# Minibinder design against putative phosphoserine phosphatase 2

The target was putative phosphoserine phosphatase 2 from Xanthomonadales, possibly a single domain of the full protein.

Target sequence: MIGKHVGIDLLRHGDTGQRSYRGQLDDPLSALGWSQLRAAIFGRSWDAIVTSPLRRCAEFAQDLARARRVPLRVDPRLVEYHFGKWQGVPIETLAKDQGDALGRFWSDPVAHPPPGGEAFADFRDRLCAGLNDVAEAAQTQRVLVVTHGGVIRLLRCEAEGRDFGEMANIDVPHASLHPLHWAAPSGAQASA

Starting minibinder, 92 residues: MPSDDDLTDDERFDRRMALLAAARDEWARENGVDPEELNRLTKEYLGIKAAGLSSSSFSPSLASLVRALSEVAESEEEIELFFIVLFMEAWF

Structure prediction before any mutation:
Amino acid sequence: MIGKHVGIDLLRHGDTGQRSYRGQLDDPLSALGWSQLRAAIFGRSWDAIVTSPLRRCAEFAQDLARARRVPLRVDPRLVEYHFGKWQGVPIETLAKDQGDALGRFWSDPVAHPPPGGEAFADFRDRLCAGLNDVAEAAQTQRVLVVTHGGVIRLLRCEAEGRDFGEMANIDVPHASLHPLHWAAPSGAQASA
Amino acid sequence: MPSDDDLTDDERFDRRMALLAAARDEWARENGVDPEELNRLTKEYLGIKAAGLSSSSFSPSLASLVRALSEVAESEEEIELFFIVLFMEAWF
Repeated sequence: MIGKHVGIDLLRHGDTGQRSYRGQLDDPLSALGWSQLRAAIFGRSWDAIVTSPLRRCAEFAQDLARARRVPLRVDPRLVEYHFGKWQGVPIETLAKDQGDALGRFWSDPVAHPPPGGEAFADFRDRLCAGLNDVAEAAQTQRVLVVTHGGVIRLLRCEAEGRDFGEMANIDVPHASLHPLHWAAPSGAQASA
Repeated sequence: MPSDDDLTDDERFDRRMALLAAARDEWARENGVDPEELNRLTKEYLGIKAAGLSSSSFSPSLASLVRALSEVAESEEEIELFFIVLFMEAWF
């Protein structure tokens, strides 16, 4: 216990086999998605797991927590961005019909949400609140957060002081791990 | 049976996107370009198009990538569609 590494790792879920924005649609992982995630966690360990409730995150997180005998917490604040009317629209249809709107969203997601999409301020606020709670626990533990690509992009922009227009630049492949230095109270960083 | 958007059209779309992806991947290997820079170039392309600006606004690297894609693409519209699809897939 003494000298144990502490901090936060973000894990994006694996493949679901779907070729559209999923947002808050509740797909299970594909067989490939399970394989990706099992490979990603190989040789690694955590003291606690926090997960989005969506199946593509929660099912893996539950399996891992059980196998490793570590506590698991489900946090609804960690669900993916709600893409509104874009959710489930086939890739070719959306790309052809909404290309200009997609470009505007990627360049400035605050100003140009999808039709019926989550207000970006609400997305940001719920994620920051969720990570503040994780960061408190992470003062004494290594915490794995199982979540989504949009979530990781936003949190990395927040933590790194990057403009949200840069979210689209950040590479977050399926099952990627992202160490996060969250700017909570000064003692939240394991450096102390 | 299906309309103008039948399953044959969907299969053709997928094959076209795969051909363009292979050309992009080959270009990236030849030019030593990593995934974050590829994302930046894609965002640059889409930003320039959304602003109504011409191809004269492309950075040298983006212009080079677009030339490589043009050797495979059936049209300029297909290149634009390809870049849109790339950014969508990154968020799936």

The site on the target combined a polar loop (Arg12, His13, Gln18 to Arg22), a largely nonpolar surface around Ile91, Leu102 and Trp106, and a polar stretch from Arg162 to Asp171. The binder met the loop and the nonpolar surface mainly through helix 4 and its C-terminal residue. Its helix 2 lay along the polar stretch, and helix 1 reached target Arg19 and Glu92.

All structures and binding changes were computed, and none was checked by experiment. Each step applied script-chosen edits to the incumbent, the best design up to that point.

## The C-terminal end and nearby helices

Step 1 was A90Y, and the variant was predicted to bind worse than the starting design. The backbone of binder Ala90, in helix 4, had hydrogen-bonded to target Arg12 and Arg153. Tyrosine kept the Arg153 bond and leaned against that residue but lost Arg12, suggesting that a large ring disturbed the backbone here.

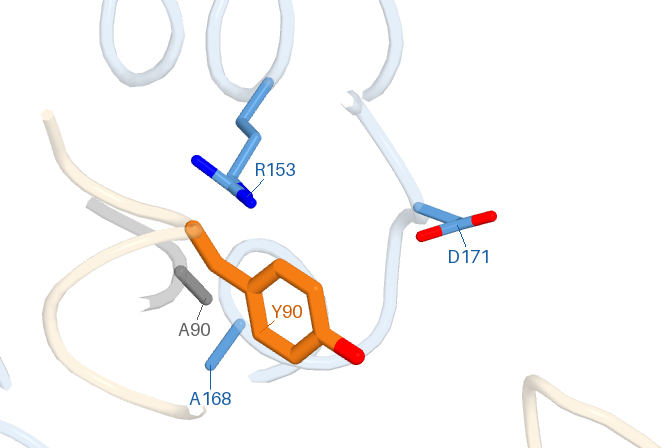
A90Y near target Arg153, Ala168 and Asp171, with the old side chain gray, the new one orange and target residues blue. The close-ups each come from a single predicted structure, whose polar contacts are dashed; the text follows the consensus of the predictions, so the two can differ.

Step 2, F92N, was expected to give stronger binding, and the variant became the incumbent. The binder's terminal Phe92 had rested against target Arg19, Ser20, Tyr21 and Ile91. Asparagine stayed against Tyr21, hydrogen-bonded to the backbone of target Ser20 and Arg22, and bonded to target His13 through its own backbone. A small amide probably satisfied polar groups in this loop that a phenyl ring could only cover. Binder Asp10 also gained a salt bridge to target Arg19.

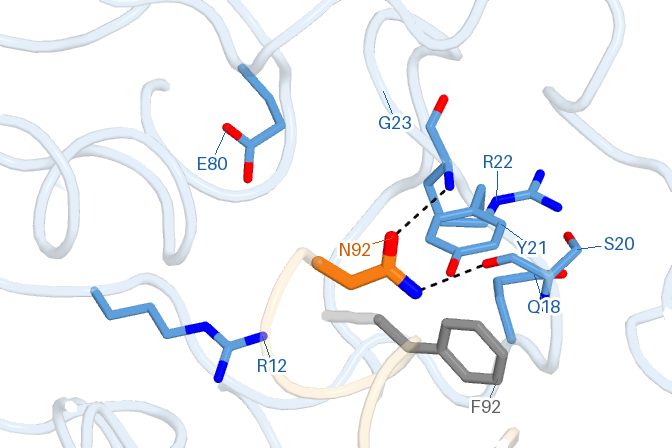
F92N among target Arg12, Ser20, Tyr21 and Arg22.

Step 3 combined R40N, M88V and N92I, and its predicted affinity came out far behind the incumbent's. Binder Asn40 in helix 2 gained a hydrogen bond to target Asn169, while Val88 in helix 4 lost the methionine's reach to target Arg19. Binder Ile92 gave up the asparagine's hydrogen bonds to the loop, a plausible cause, though not one tested alone.

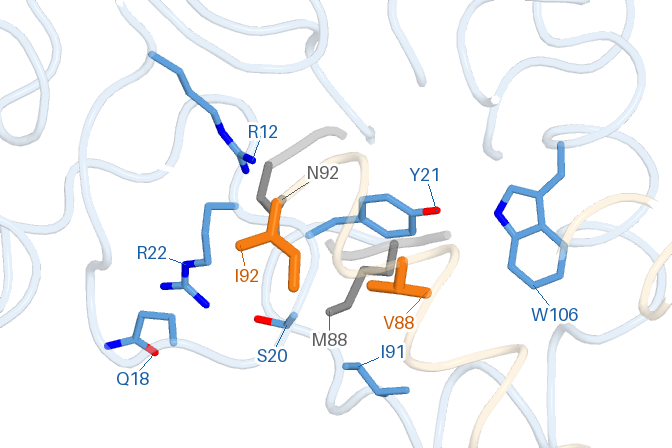
N92I and M88V with target Ser20, Tyr21, Arg22 and Ile91.

In step 4, L46I was predicted to weaken binding. Both side chains touched target Trp106 from helix 2, so the local contacts did not explain the result. The effect may have been indirect, since binder Trp91 lost contact with target Tyr81 and binder Asn92 no longer nestled against target Arg22.

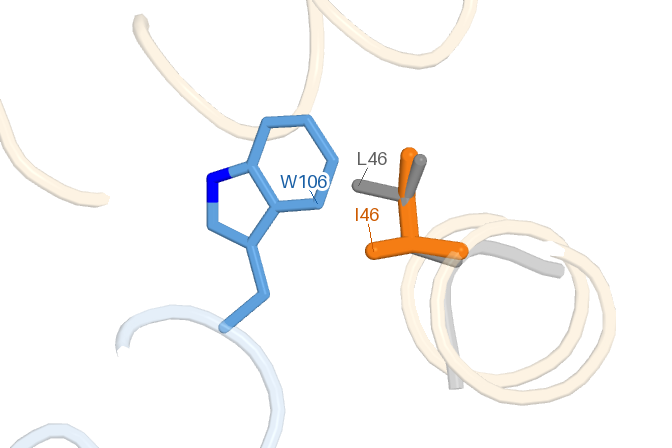
L46I beside target Trp106.

## Helices 2 and 4, with helix 1 alongside

Step 5 brought D14S, I84H and F87A together; the variant bound better in the predictions and became the incumbent. In binder helix 1, Asp14 had only grazed target Arg19, and serine made no lasting contact. In helix 4, His84 kept target Ile91 and Ala95 and exchanged Trp106 for Gly99 and Leu102. Binder Ala87 still touched target Trp106 but no longer Ala168.

Helix 2 also gained contacts, with binder Arg40, Lys43 and Ala50 meeting target Asn169, Ser107 and Asp100, respectively. Reduced bulk may have let the helices settle closer, but no single edit could be credited.

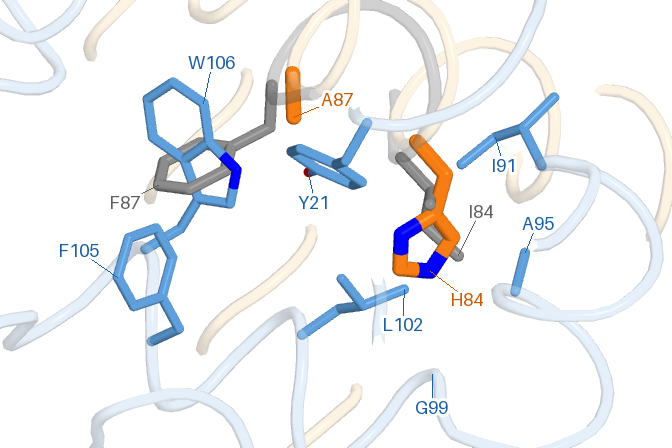
I84H and F87A with target Ile91, Ala95, Gly99, Leu102 and Trp106.

Step 6, with E36N, G47Q and L81R, was expected to show much weaker binding than the incumbent. Replacing binder Glu36 in helix 2 removed its salt bridge to target Arg162, and binder Asn39 lost its bond to the backbone of target Asn169. Binder Gln47 gained contact with target Ser107, while Arg81 in helix 4 only brushed target Glu92, where leucine had sat closely. A loosened helix 2 was one likely contributor.

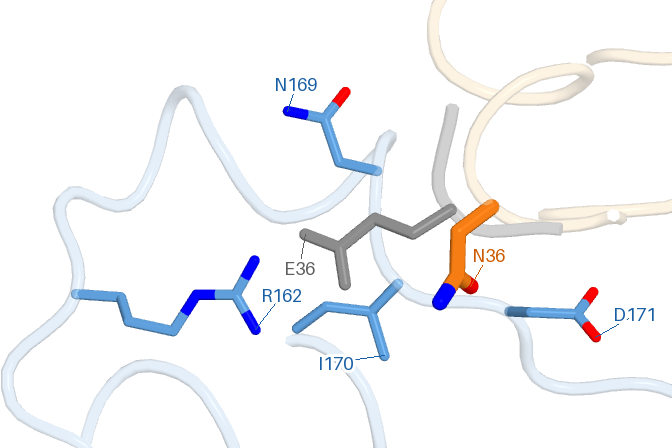
E36N near target Arg162, Asn169 and Asp171.

Step 7 made A50G, A87T and M88F, and the computed affinity fell behind the incumbent's. Without its methyl group, binder position 50 scarcely met target Asp100 and Gly103. Binder Thr87 added a hydrogen bond to target Tyr21, and Phe88 kept the methionine's partners. Nearby, however, binder Val85 and Trp91 lost target Ile91 and Tyr81, respectively, so the bulkier pair may have shifted helix 4.

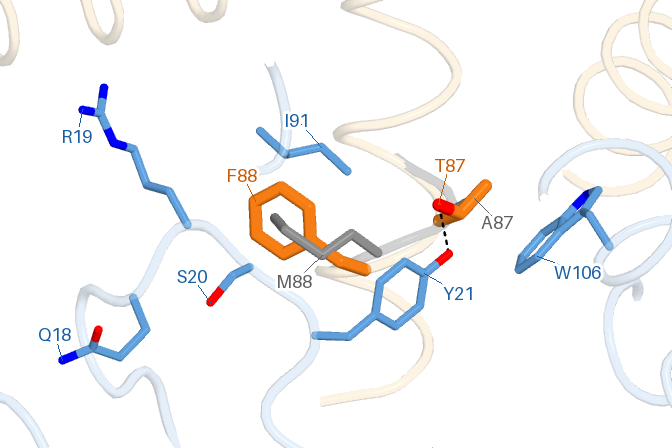
M88F and A87T with target Arg19, Tyr21, Ile91 and Trp106.

In step 8, D10L, F13H and N39L were together predicted to weaken binding. In helix 1, binder Leu10 could not form the salt bridge to target Arg19, and binder His13 kept target Glu92 but lost Arg19 and Ile91. In helix 2, binder Asn39 had hydrogen-bonded to target Asp171 and the Asn169 backbone. Leucine touched a wider patch without those bonds, suggesting that added nonpolar contact did not repay the polar losses.

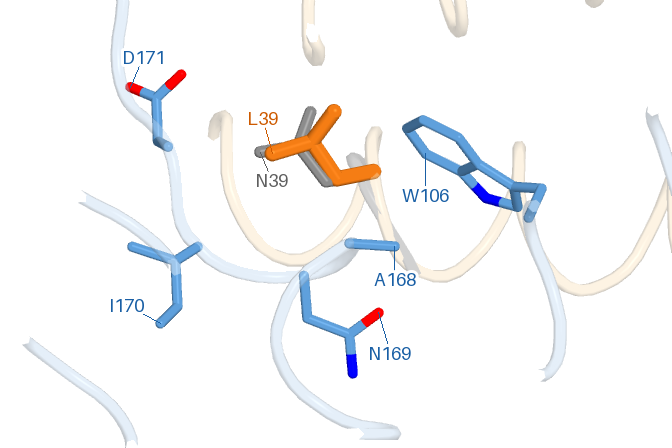
N39L with target Trp106, Asn169, Ile170 and Asp171.

## Helix 1 and the helix 4 face

Step 9 was D25E, modelled as binding about equally well, and the incumbent stayed. Neither acid at this helix 1 position made a persistent contact with the target.

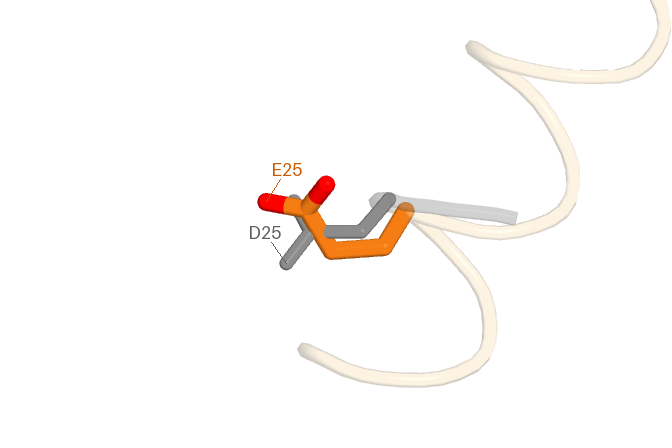
D25E, with no target residue close enough to be drawn.

Step 10, comprising F13E, L81F and N92H, was expected to bind more weakly than the incumbent. Binder Glu13 formed a salt bridge with target Arg19, but binder Asp10 lost its own, and the new acid lay near the negative charge of target Glu92. Binder Phe81 spread onto target Ile91 and Ala95. Binder His92 kept its backbone bonds to target Arg12 and His13 but lacked the asparagine's bonds to Ser20 and Arg22. Either that loss or the charge repulsion could have mattered.

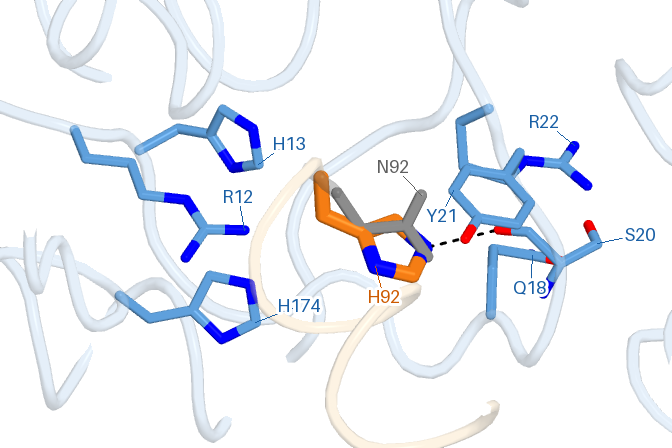
N92H among target Arg12, His13, Ser20 and Arg22.

In step 11, the predicted affinity of V85Y came out about even with the incumbent's, and the edit was not kept. Binder Val85 had lain against target Ile91, which tyrosine only skimmed. Binder Leu81 picked up contact with Ile91, perhaps compensating.

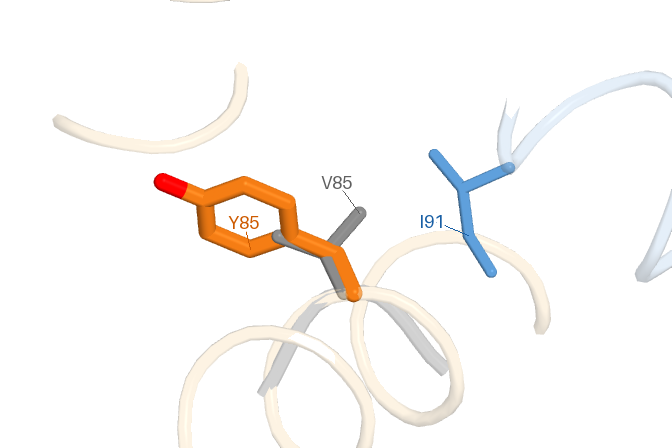
V85Y beside target Ile91.

In step 12, F13M was predicted to leave binding essentially unchanged and was not carried forward. Methionine lost target Ile91 but still lay against Arg19 and Glu92, so an aromatic ring seemed unnecessary at this helix 1 position.

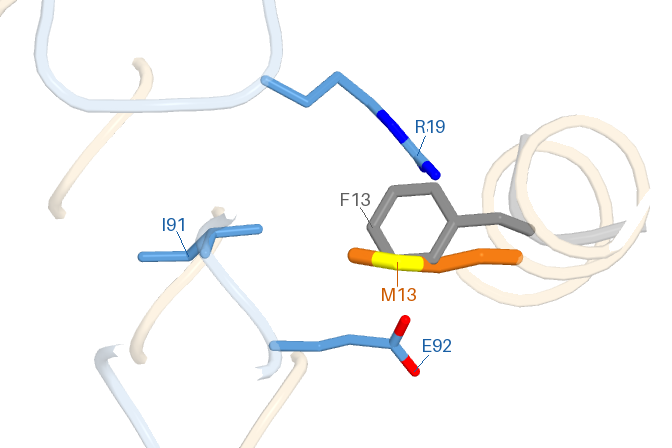
F13M with target Arg19, Ile91 and Glu92.

Step 13 joined M88L, A90Q and N92Y in a variant predicted to bind worse. Binder Leu88 kept the methionine's partners, while Gln90 held the backbone bond to target Arg153 but lost Trp106. Binder Tyr92 lay against target Tyr21 and kept a backbone bond to Arg12, giving up the bonds to His13, Ser20 and Arg22. This fitted a preference for compact residues at binder positions 90 and 92, without separating their effects.

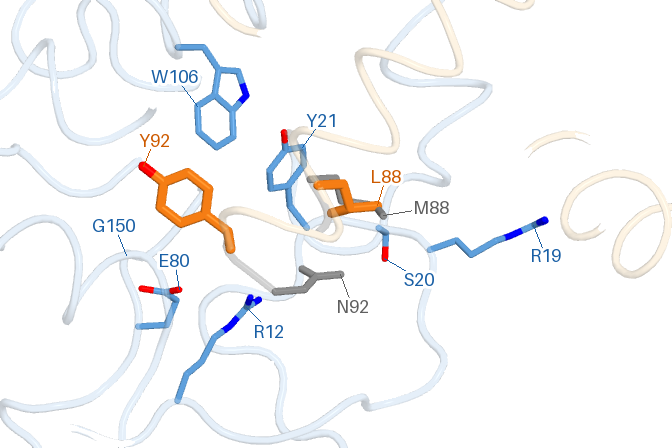
N92Y and M88L with target Arg12, Arg19, Ser20 and Tyr21.

## Helix 2, the tip of helix 4 and their surroundings

Step 14, with K43N, L46Y and E89P, was expected to bind far more weakly than the incumbent. Binder Lys43 had touched target Ser107 and hydrogen-bonded to the Gly165 backbone, which the shorter asparagine hardly reached. Binder Tyr46 gained close contact with target Gly103 and Trp106. Binder Pro89 retained the backbone bond to target Arg12, although proline may have strained the end of helix 4.

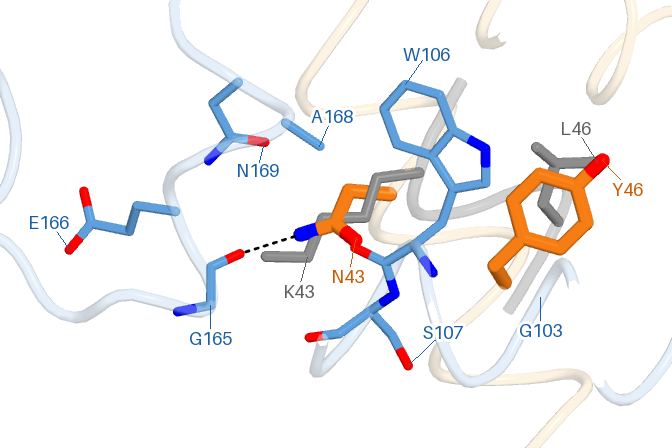
K43N and L46Y with target Gly103, Trp106, Ser107 and Gly165.

Step 15 was L19E, whose computed affinity came out roughly level, leaving the incumbent in place. This helix 1 position had no stable contact with the target before or after, which probably explained why a new charge was tolerated.

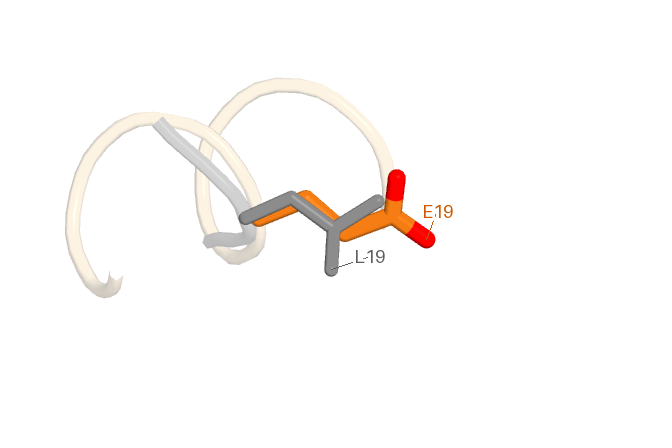
L19E, with no target residue near enough to appear.

In step 16, E36H, A50M and A90Y were predicted to weaken binding greatly. Binder His36 made no lasting contact, forfeiting the salt bridge to target Arg162, and its neighbours Pro35 and Asn39 lost target Asp171 and Asn169, respectively. Binder Met50 traded target Asp100 for Arg104. Binder Tyr90 kept the alanine's contacts this time, but having scored poorly alone in step 1, it may have added to the harm along helix 2.

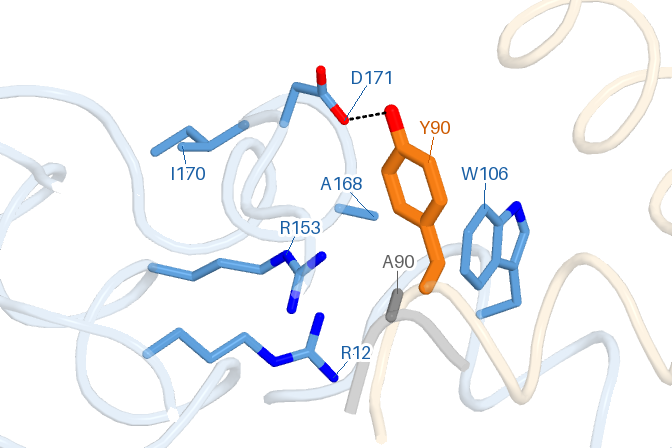
A90Y with target Arg12, Trp106 and Arg153.

Step 17 combined N39E, R40Q and E89D, and the variant was modelled as binding far worse. Binder Glu39 lost the asparagine's hydrogen bonds and put a negative charge beside target Asp171. Binder Gln40 only grazed target Asn169, and binder Glu36 lost its salt bridge to target Arg162. Since binder Asp89 kept the backbone bond to target Arg12, disruption along helix 2 seemed the likelier cause.

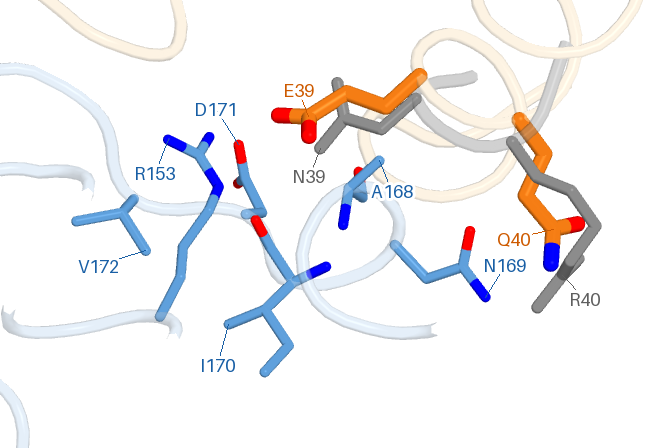
N39E and R40Q near target Asn169, Ile170 and Asp171.

Step 18, with F13Y, W91E and N92R, was expected to show weaker binding than the incumbent. Binder Tyr13 kept the phenylalanine's contacts. Binder Trp91 had sat among target Tyr21, Tyr81, Phe83, Phe105, Trp106, Gly150 and Met167. Glutamate reached only part of this aromatic pocket, gaining a salt bridge to target Arg153 but approaching the like-charged Glu80. Binder Arg92 exchanged the asparagine's hydrogen bonds for bonding to the backbone of target Gln18. Both C-terminal edits plausibly contributed.

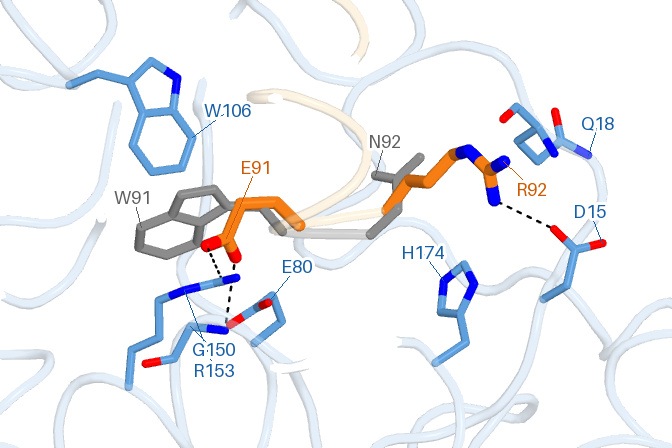
W91E and N92R with target Gln18, Glu80, Trp106 and Arg153.

## The whole interface

The best design overall carried F92N from step 2 and D14S, I84H and F87A from step 5. It was predicted to bind far better than the start, and its interface was modelled with confidence.

Final sequence: MPSDDDLTDDERFSRRMALLAAARDEWARENGVDPEELNRLTKEYLGIKAAGLSSSSFSPSLASLVRALSEVAESEEEIELFFHVLAMEAWN

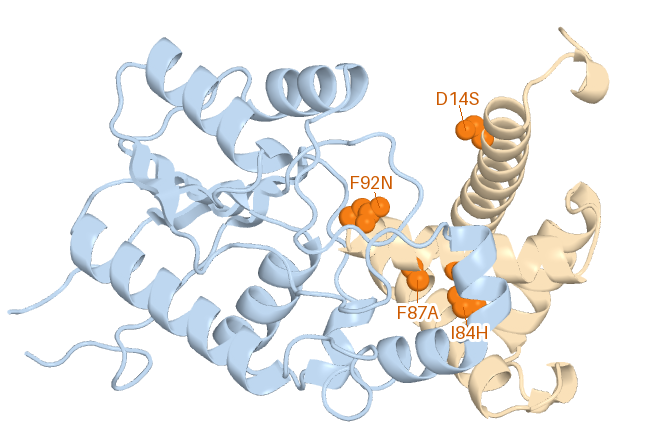
The final complex, with the target pale blue, the binder pale orange and side chains that differ from the start as orange spheres.

The predictions favored a small amide at binder position 92, able to hydrogen-bond to the backbone of target Ser20 and Arg22. Asparagine there was the only improvement traced to a single edit. In helix 4, the favored arrangement placed binder Trp91 in the aromatic pocket, with a small Ala90 beside it, Met88 across target Tyr21 and Ile91, and His84 with Ala87 on the nonpolar surface.

Along helix 2, the predictions favored matched polar partners: binder Glu36 for target Arg162, binder Asn39 for target Asn169 and Asp171, and the long binder Lys43 for the backbone of target Gly165. That evidence came from combined edits, as did the case for an acid at binder position 10 facing target Arg19. Binder position 13 accepted phenylalanine or methionine, and positions 19, 25 and 85 tolerated the edits tried. The changes to avoid, on these predictions, were bulky side chains at binder positions 90 and 92, acids beside target Asp171, Glu80 or Glu92, and extra nonpolar contact gained at the expense of hydrogen bonds or salt bridges.